The target is an ArsR family transcriptional regulator from Corynebacterium renale.

Target sequence: MPYSSRGDSVSPASVLLSAISSPLRMQLIFLLADGNRTVGEMVQAVAKSQPLVSQNLKILKETGVVTCTRQGRAMIYHLNKTSVLDLIALAHKIAVEESPSLEDF

Starting nanobody, numbered sequentially along the chain: QVQLVESGGGLVQAGGSLRLSCAVSGRGTILYIVGWFRQAPGKEREFVATIDGLEGSTLYADSVKGRFTISRDTAKNMVFLQMNSLKIEDTALYYCAVVYRGNGILRTSPSDYRYWGQGTQVTVSS

Modelled complex:
Amino acid sequence: MPYSSRGDSVSPASVLLSAISSPLRMQLIFLLADGNRTVGEMVQAVAKSQPLVSQNLKILKETGVVTCTRQGRAMIYHLNKTSVLDLIALAHKIAVEESPSLEDF
Amino acid sequence: QVQLVESGGGLVQAGGSLRLSCAVSGRGTILYIVGWFRQAPGKEREFVATIDGLEGSTLYADSVKGRFTISRDTAKNMVFLQMNSLKIEDTALYYCAVVYRGNGILRTSPSDYRYWGQGTQVTVSS
Repeated sequence: MPYSSRGDSVSPASVLLSAISSPLRMQLIFLLADGNRTVGEMVQAVAKSQPLVSQNLKILKETGVVTCTRQGRAMIYHLNKTSVLDLIALAHKIAVEESPSLEDF
Repeated sequence: QVQLVESGGGLVQAGGSLRLSCAVSGRGTILYIVGWFRQAPGKEREFVATIDGLEGSTLYADSVKGRFTISRDTAKNMVFLQMNSLKIEDTALYYCAVVYRGNGILRTSPSDYRYWGQGTQVTVSS
């Protein structure tokens, strides 16, 4: 029987990166960067099922990347850790960097 | 907080060229879709060109295809509109605008854009 209970620690950075690495969760983050939204508004924007969107919002909420508040009968989602936008942008810059050329040196 | 500063407008003879610049500031700026729009006196703002900062995909209004080129300098957070073969009907106040990319679909409606610059005037004379 495999165990993972031997005190393996998960770094806060690893938890954050895991939470924001999904293409769908990045889309949700980008939508919330433009303004606060309900689950229904996000469902329409990403063209995915409401259960799938809700599951991914839960992941983002559990890490504090997004928060929600009640306004009347609606739950309004907010981007909370706005610095993730800089992190995603840096990740993209790194991913597209070319290796240095050695031809001239 | 997002700030947009256009520059490069001016007076130019028909057939001439201008290059407009848009300096974009804010968080995660490569994640913007950036659009150029223009408004002639007495007319509605109209779409000119747009670019996805992340993927670099572009889209142009039919009236400017082949004459205008949108491009970006990611390192400087700048977006450019190279305008060649200018016509008198290109005379307008030119705006840059941005919105975070959301689902990655390029946007051509002014109402889809969240943040706007003050505009730069382009006047084409005969």

All structures here are computer models, and every effect on binding is predicted from them rather than measured.

## Step 1: E55D and N103T

Changing the nanobody with E55D in CDR2 and N103T in CDR3 gives a better predicted binder, which becomes the working design. N103 donates a hydrogen bond to the backbone of target A45, whereas threonine lies against target Q27 and V46. Position 55 makes no lasting contact with either side chain. Meanwhile, target H92 loses its contact with binder I30 and its hydrogen bond to the backbone of binder L54. Threonine's methyl group may suit the nonpolar V46, but the effects of the two changes cannot be separated.

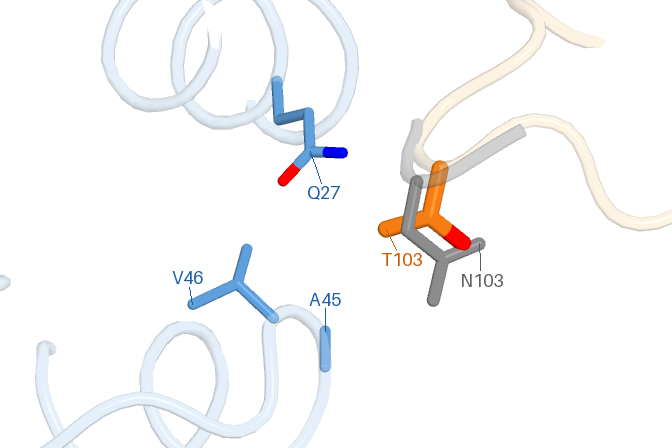
N103T beside target Q27, A45 and V46, with the old side chain in gray, the new one in orange and target residues in blue. Dashes in these pictures mark polar contacts in a single prediction; the description keeps to bonds found in a majority of the models.

## Step 2: L31V

L31V, in CDR1, is predicted to be very damaging, so leucine stays. Binder L31 rests on a hydrophobic patch formed by target F30, L85 and I88, and with valine the nanobody cannot be placed reliably. Valine is also nonpolar, but it is shorter and branches closer to the backbone, which suggests that the patch needs a particular shape.

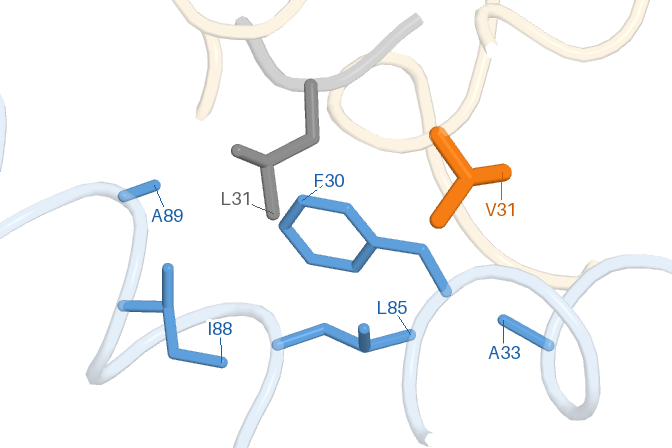
L31V with target F30, A33, L85, I88 and A89.

## Step 3: R27L and L31A

Together, the CDR1 changes R27L and L31A rank far lower and are dropped. In the working design, R27 forms a salt bridge with target D86, hydrogen-bonds to T82 and runs alongside S83 and L85. Leucine can make neither polar interaction, and alanine at binder position 31 leaves little to cover the hydrophobic patch. No convincing complex emerges, and either loss could be responsible.

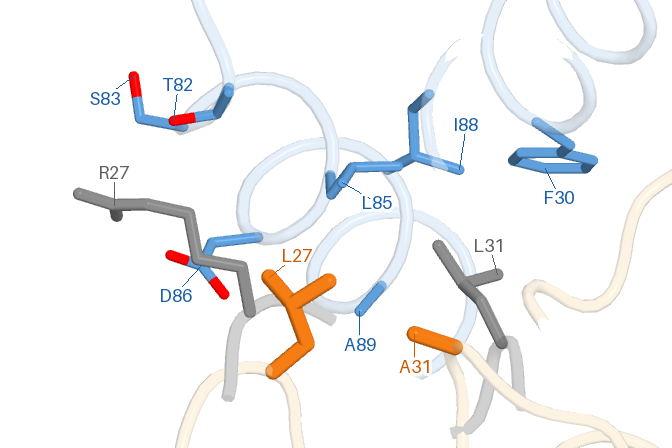
R27L and L31A laid onto the earlier design's pose, near target F30, T82, L85, D86 and I88.

## Step 4: V99R

With V99R in CDR3, predicted binding is stronger, and the change is carried forward. Valine offers only a hydrocarbon surface to the acidic target D34, while arginine forms a salt bridge with it, at the price of approaching the positive target R37. A side chain with a polar end may suit this charged spot better than valine, though this step does not show that the charge itself is needed.

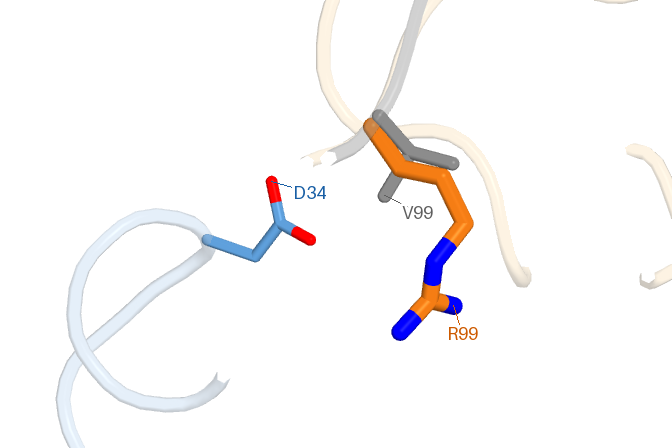
V99R next to target D34.

## Step 5: I30K and Y100A

Pairing I30K in CDR1 with Y100A in CDR3 makes a far poorer predicted binder, and neither is kept. Binder I30 normally touches target A89. Binder Y100 spreads over target F30, A33, D34 and L85, with its backbone hydrogen-bonded to D34. The variant has no dependable binding mode. Removing the broad aromatic ring is a plausible cause, but so is bringing a charge up to the nonpolar A89.

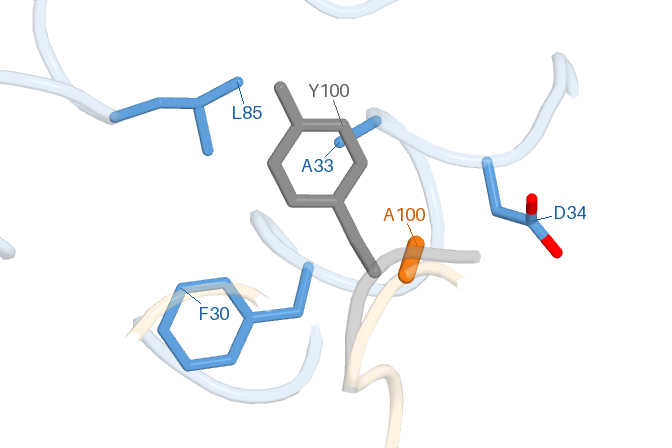
Y100A with target F30, A33, D34 and L85.

## Step 6: L31M

L31M is computed to be highly unfavorable and is set aside. Where leucine sits against target F30, L85 and I88, the methionine variant finds no well-defined fit. Methionine is hydrophobic and similar in volume, but unbranched and more flexible, so greasy bulk alone seems insufficient here.

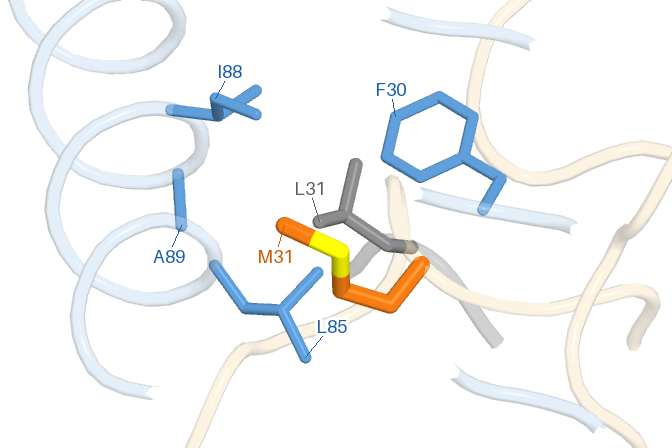
L31M with target F30, L85, I88 and A89.

## Step 7: R27G

Predicted binding is much weaker with R27G, and arginine is retained. Glycine gives up the salt bridge to target D86 and the hydrogen bond to T82, and only grazes D86 and A89. The nanobody shifts: its G28 loses a backbone hydrogen bond to target D86, its L31 leaves target I88, and its L54 leaves target H92, which binder I30 now reaches. The arginine therefore appears to hold its neighbors in register as well as making contacts of its own.

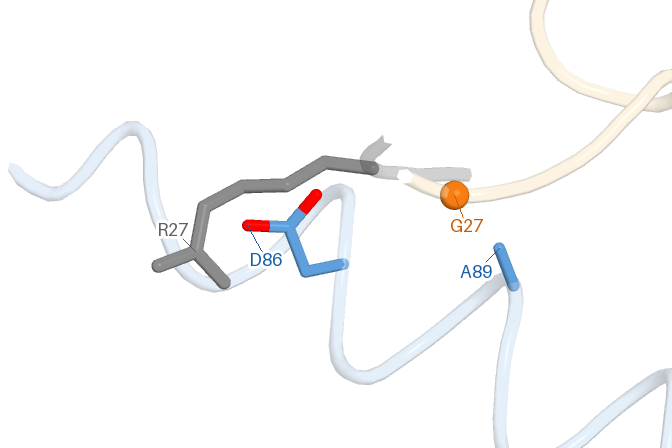
R27G near target D86 and A89, with the old binder laid onto the new pose.

## Step 8: R99Y

R99Y is predicted to be tolerated, ranking about level with the working design, which keeps R99. Tyrosine only brushes target D34, so the salt bridge is gone, but so is the like charge near target R37. These effects may cancel, or the benefit at this position may come mostly from replacing valine. Either way, the salt bridge looks dispensable.

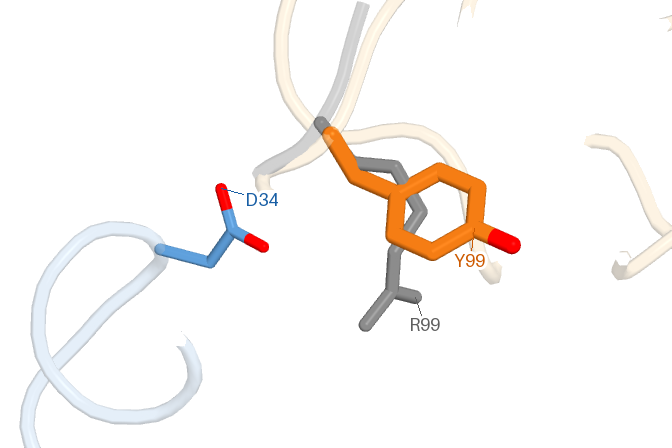
R99Y next to target D34.

## Step 9: R114Q

The CDR3 change R114Q ranks far lower and is not adopted. Binder R114 hydrogen-bonds to the backbone of target D34, and with glutamine the placement of the whole nanobody becomes uncertain. Glutamine can also donate hydrogen bonds, so what is missing may be arginine's reach or its positive charge.

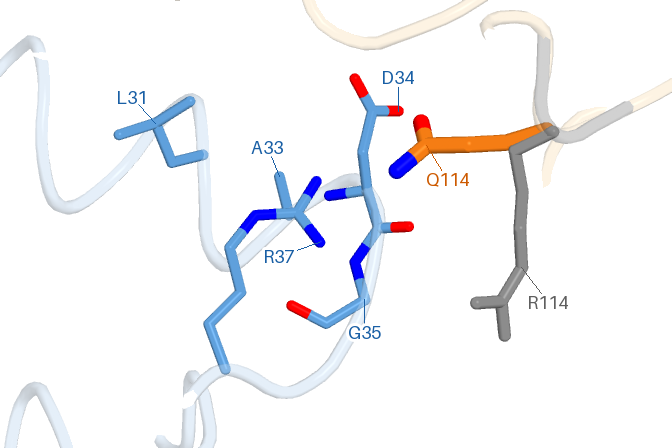
R114Q laid onto the earlier design's pose, near target A33, D34, G35 and R37.

## Step 10: G28K

G28K, in CDR1, yields a much poorer predicted binder, so glycine remains. Lysine leans on target A89, but the backbone hydrogen bond from position 28 to target D86 disappears. Binder R27 also slips off target T82 and S83, and binder L31 off target I88. New contacts, from binder I30 to target H92 and from binder T103 to the target's own L31, evidently do not compensate. A side chain here probably stops the loop from settling close to the helix.

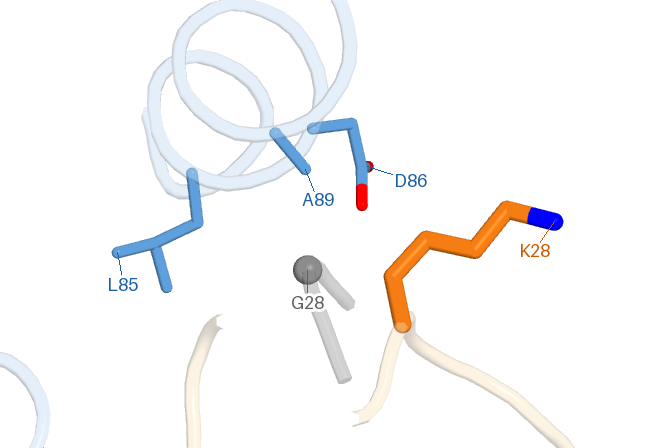
G28K with target L85, D86 and A89.

## Step 11: G28A

G28A is predicted to be severely damaging and is discarded. Alanine makes only glancing contact with target A89, and the backbone hydrogen bond to target D86 is again lost. Binder R27 parts from target S83 and binder Y100 from target F30, while binder I30 gains target H92. Since even a methyl group has this effect, the position seems to depend on glycine's small size or backbone freedom.

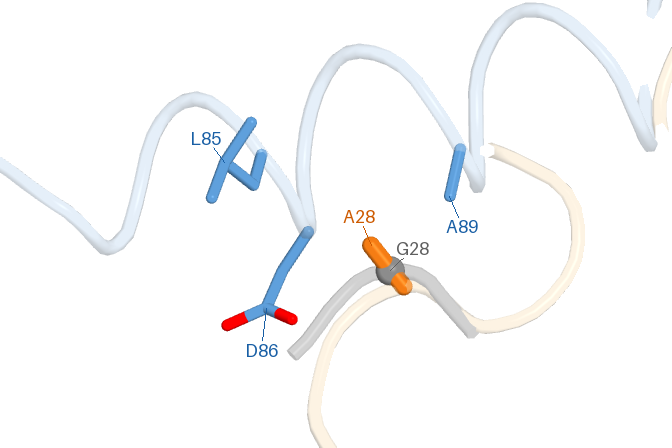
G28A with target L85, D86 and A89.

## Step 12: R27K and L31I

Combining R27K with L31I makes predicted binding far weaker, and the working design stands. The modelled complex is too uncertain for new contacts to be assigned. Lysine preserves the charge facing target D86 but lacks arginine's flat, hydrogen-bonding guanidinium group, while isoleucine presents a differently branched shape to target F30, L85 and I88. Both changes are conservative on paper, and this step cannot divide the cost between them.

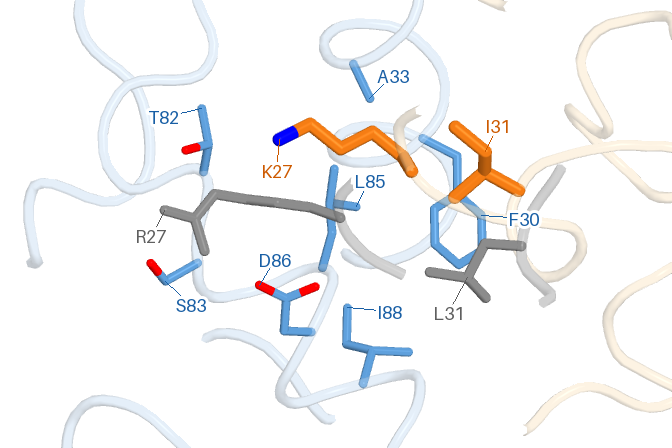
R27K and L31I with target F30, T82, L85, D86 and I88.

## Step 13: L31V and Y100M

The variant carrying L31V and Y100M ranks far lower and goes no further. Binder L31 and Y100 share target F30 and L85, so both changes disturb the same hydrophobic surface, and no trustworthy arrangement is found. Because L31V alone is already very damaging in the predictions, this says little about whether methionine could replace the tyrosine.

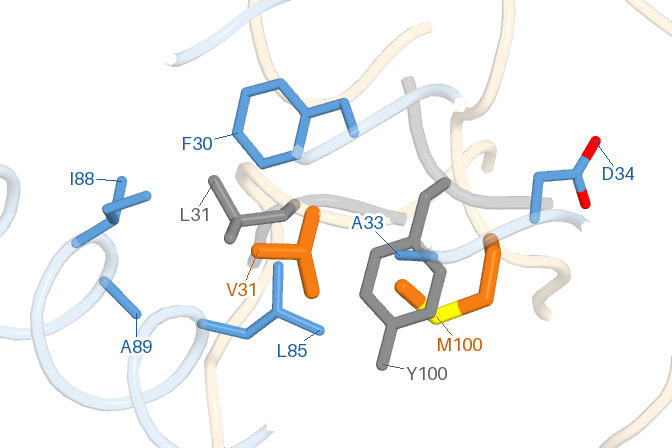
L31V and Y100M with target F30, A33, D34, L85 and I88.

## Step 14: L54I and T103S

L54I in CDR2 with T103S in CDR3 is computed to be strongly unfavorable, and both are dropped. Isoleucine still meets target H92, as leucine does. Serine, however, loses target V46 and scarcely reaches Q27, and binder R101 comes away from target F30. The contacts point toward threonine's missing methyl group, although a cost from L54I cannot be excluded.

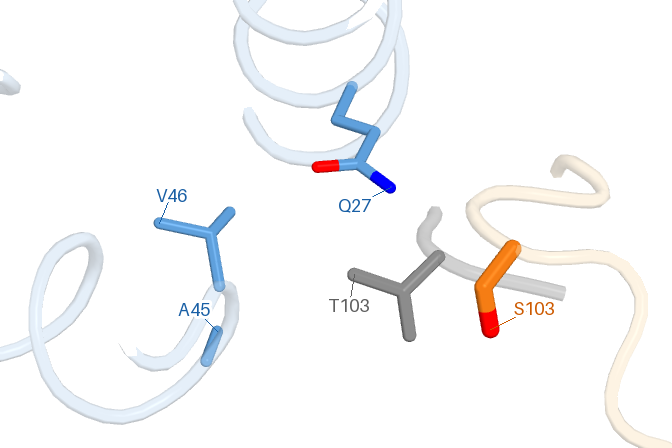
T103S with target Q27, A45 and V46.

## Step 15: R27V and Y100E

With R27V and Y100E, the nanobody is a far poorer predicted binder, and the pair is rejected. No clear docking geometry remains. Valine cannot reproduce arginine's polar interactions with target T82 and D86. Glutamate would put a negative charge against the nonpolar target F30 and L85, and beside the acidic D34. Either mismatch might account for the result.

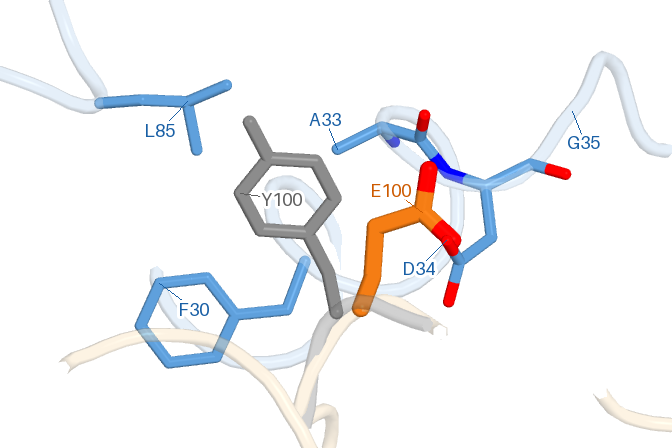
Y100E laid onto the earlier design's pose, near target F30, A33, D34 and L85.

## Step 16: L31I

On its own, L31I ranks lower, though less drastically than the other replacements here, and leucine stays. Isoleucine holds on to target F30 and L85 but misses I88. Nearby, binder R27 no longer lies against target S83 and D86, and binder G28 loses its hydrogen bond to D86. Binder I30 and T103 pick up target H92 and A45, respectively. Moving one branch of the side chain appears enough to unsettle CDR1.

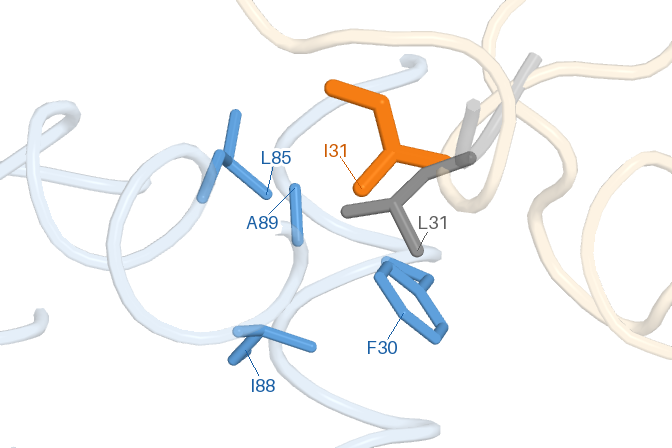
L31I with target F30, L85, I88 and A89.

## Step 17: G53L

G53L, in CDR2, is predicted to be advantageous and joins the working design. Neither glycine nor leucine makes a persistent contact with the target, so the contacts do not explain the gain. Leucine might restrict the loop's motion or support it from within the nanobody, but that is conjecture.

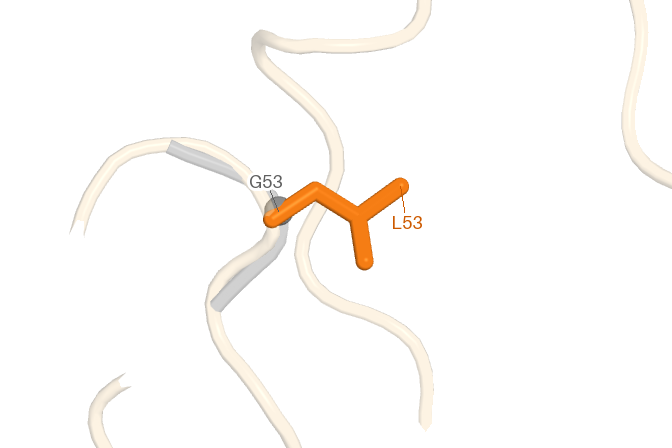
G53L, with no target residue close enough to be drawn.

## Step 18: R101L and T103Y

Predicted binding is much weaker with the CDR3 changes R101L and T103Y, so neither is retained. Leucine keeps arginine's contact with target F30, and binder L31 gains target A89. Tyrosine at 103 loses target V46 and only skims Q27 and F30. The ring may be too large for the spot that threonine occupies, but removing the charge at 101 could also matter.

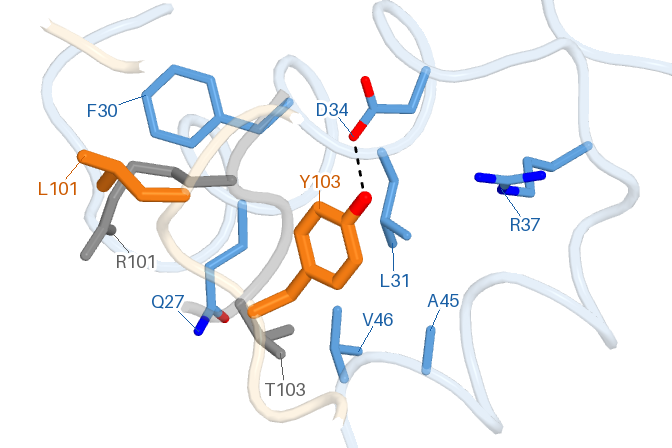
R101L and T103Y with target Q27, F30, D34, A45 and V46.

## Step 19: G26R

G26R, in CDR1, is computed to be very unfavorable, and glycine is kept. Binder G26 has no stable contact with the target, yet the arginine variant cannot be positioned with any certainty. Lost contacts offer no explanation. One possibility is that glycine permits the loop conformation that presents the neighboring R27 and G28.

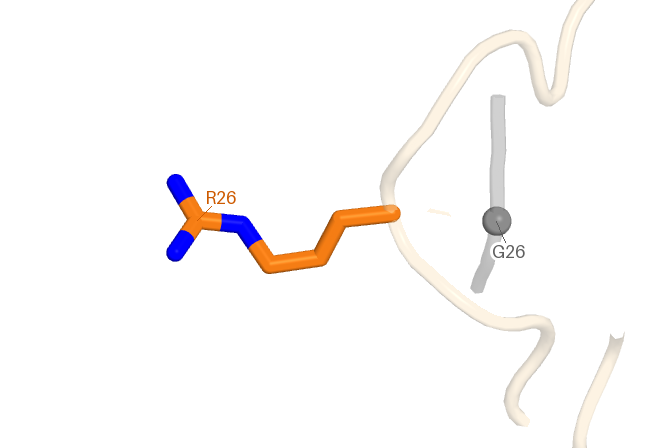
G26R laid onto the earlier design's pose, with no target residue near enough to be drawn.

## What the target wants

The best design overall is the one from step 17, carrying G53L, E55D, V99R and N103T. It is a far better predicted binder than the starting nanobody, and its interface is modelled with moderate confidence.

Final sequence: QVQLVESGGGLVQAGGSLRLSCAVSGRGTILYIVGWFRQAPGKEREFVATIDLLDGSTLYADSVKGRFTISRDTAKNMVFLQMNSLKIEDTALYYCAVRYRGTGILRTSPSDYRYWGQGTQVTVSS

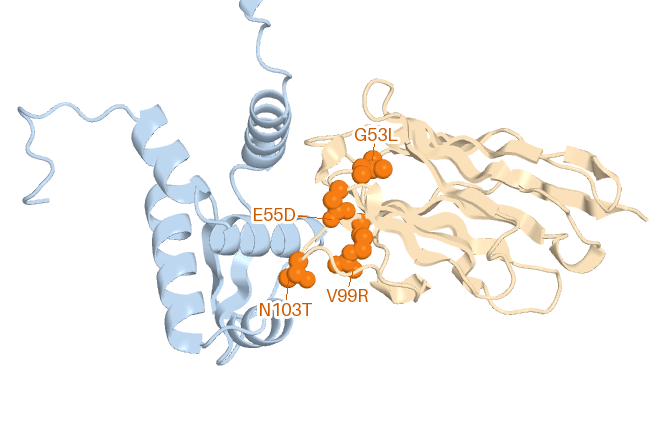
The whole final complex, with the target in pale blue, the binder in pale orange and the side chains that differ from the start as orange spheres.

The predictions favor a closely fitted CDR1. That means arginine at binder position 27 for target T82 and D86, glycine at 28 so that the backbone can hydrogen-bond to D86, and leucine at 31 for the target's F30, L85 and I88 patch. Glycine is also preferred over arginine at binder position 26, despite making no steady contact.

In CDR3, they favor R114 reaching the backbone of target D34, and either arginine or tyrosine over valine at 99. The best design also has the aromatic Y100 across target F30, A33, D34 and L85, R101 on target F30, and the compact T103 against target Q27 and V46. Its nonpolar I30 and L54 cover target A89 and H92. The evidence for these last five binder positions is less direct, since each is changed only alongside another. Leucine at binder position 53 is favored for reasons the interface does not reveal.

The predictions argue against adding a side chain at 28, stripping the arginine from 27 or shortening it at 114, and treating other hydrophobic residues as equivalent to leucine at 31. The room for predicted gains lies in CDR2 and CDR3, with the CDR1 contacts at 27, 28 and 31 left intact.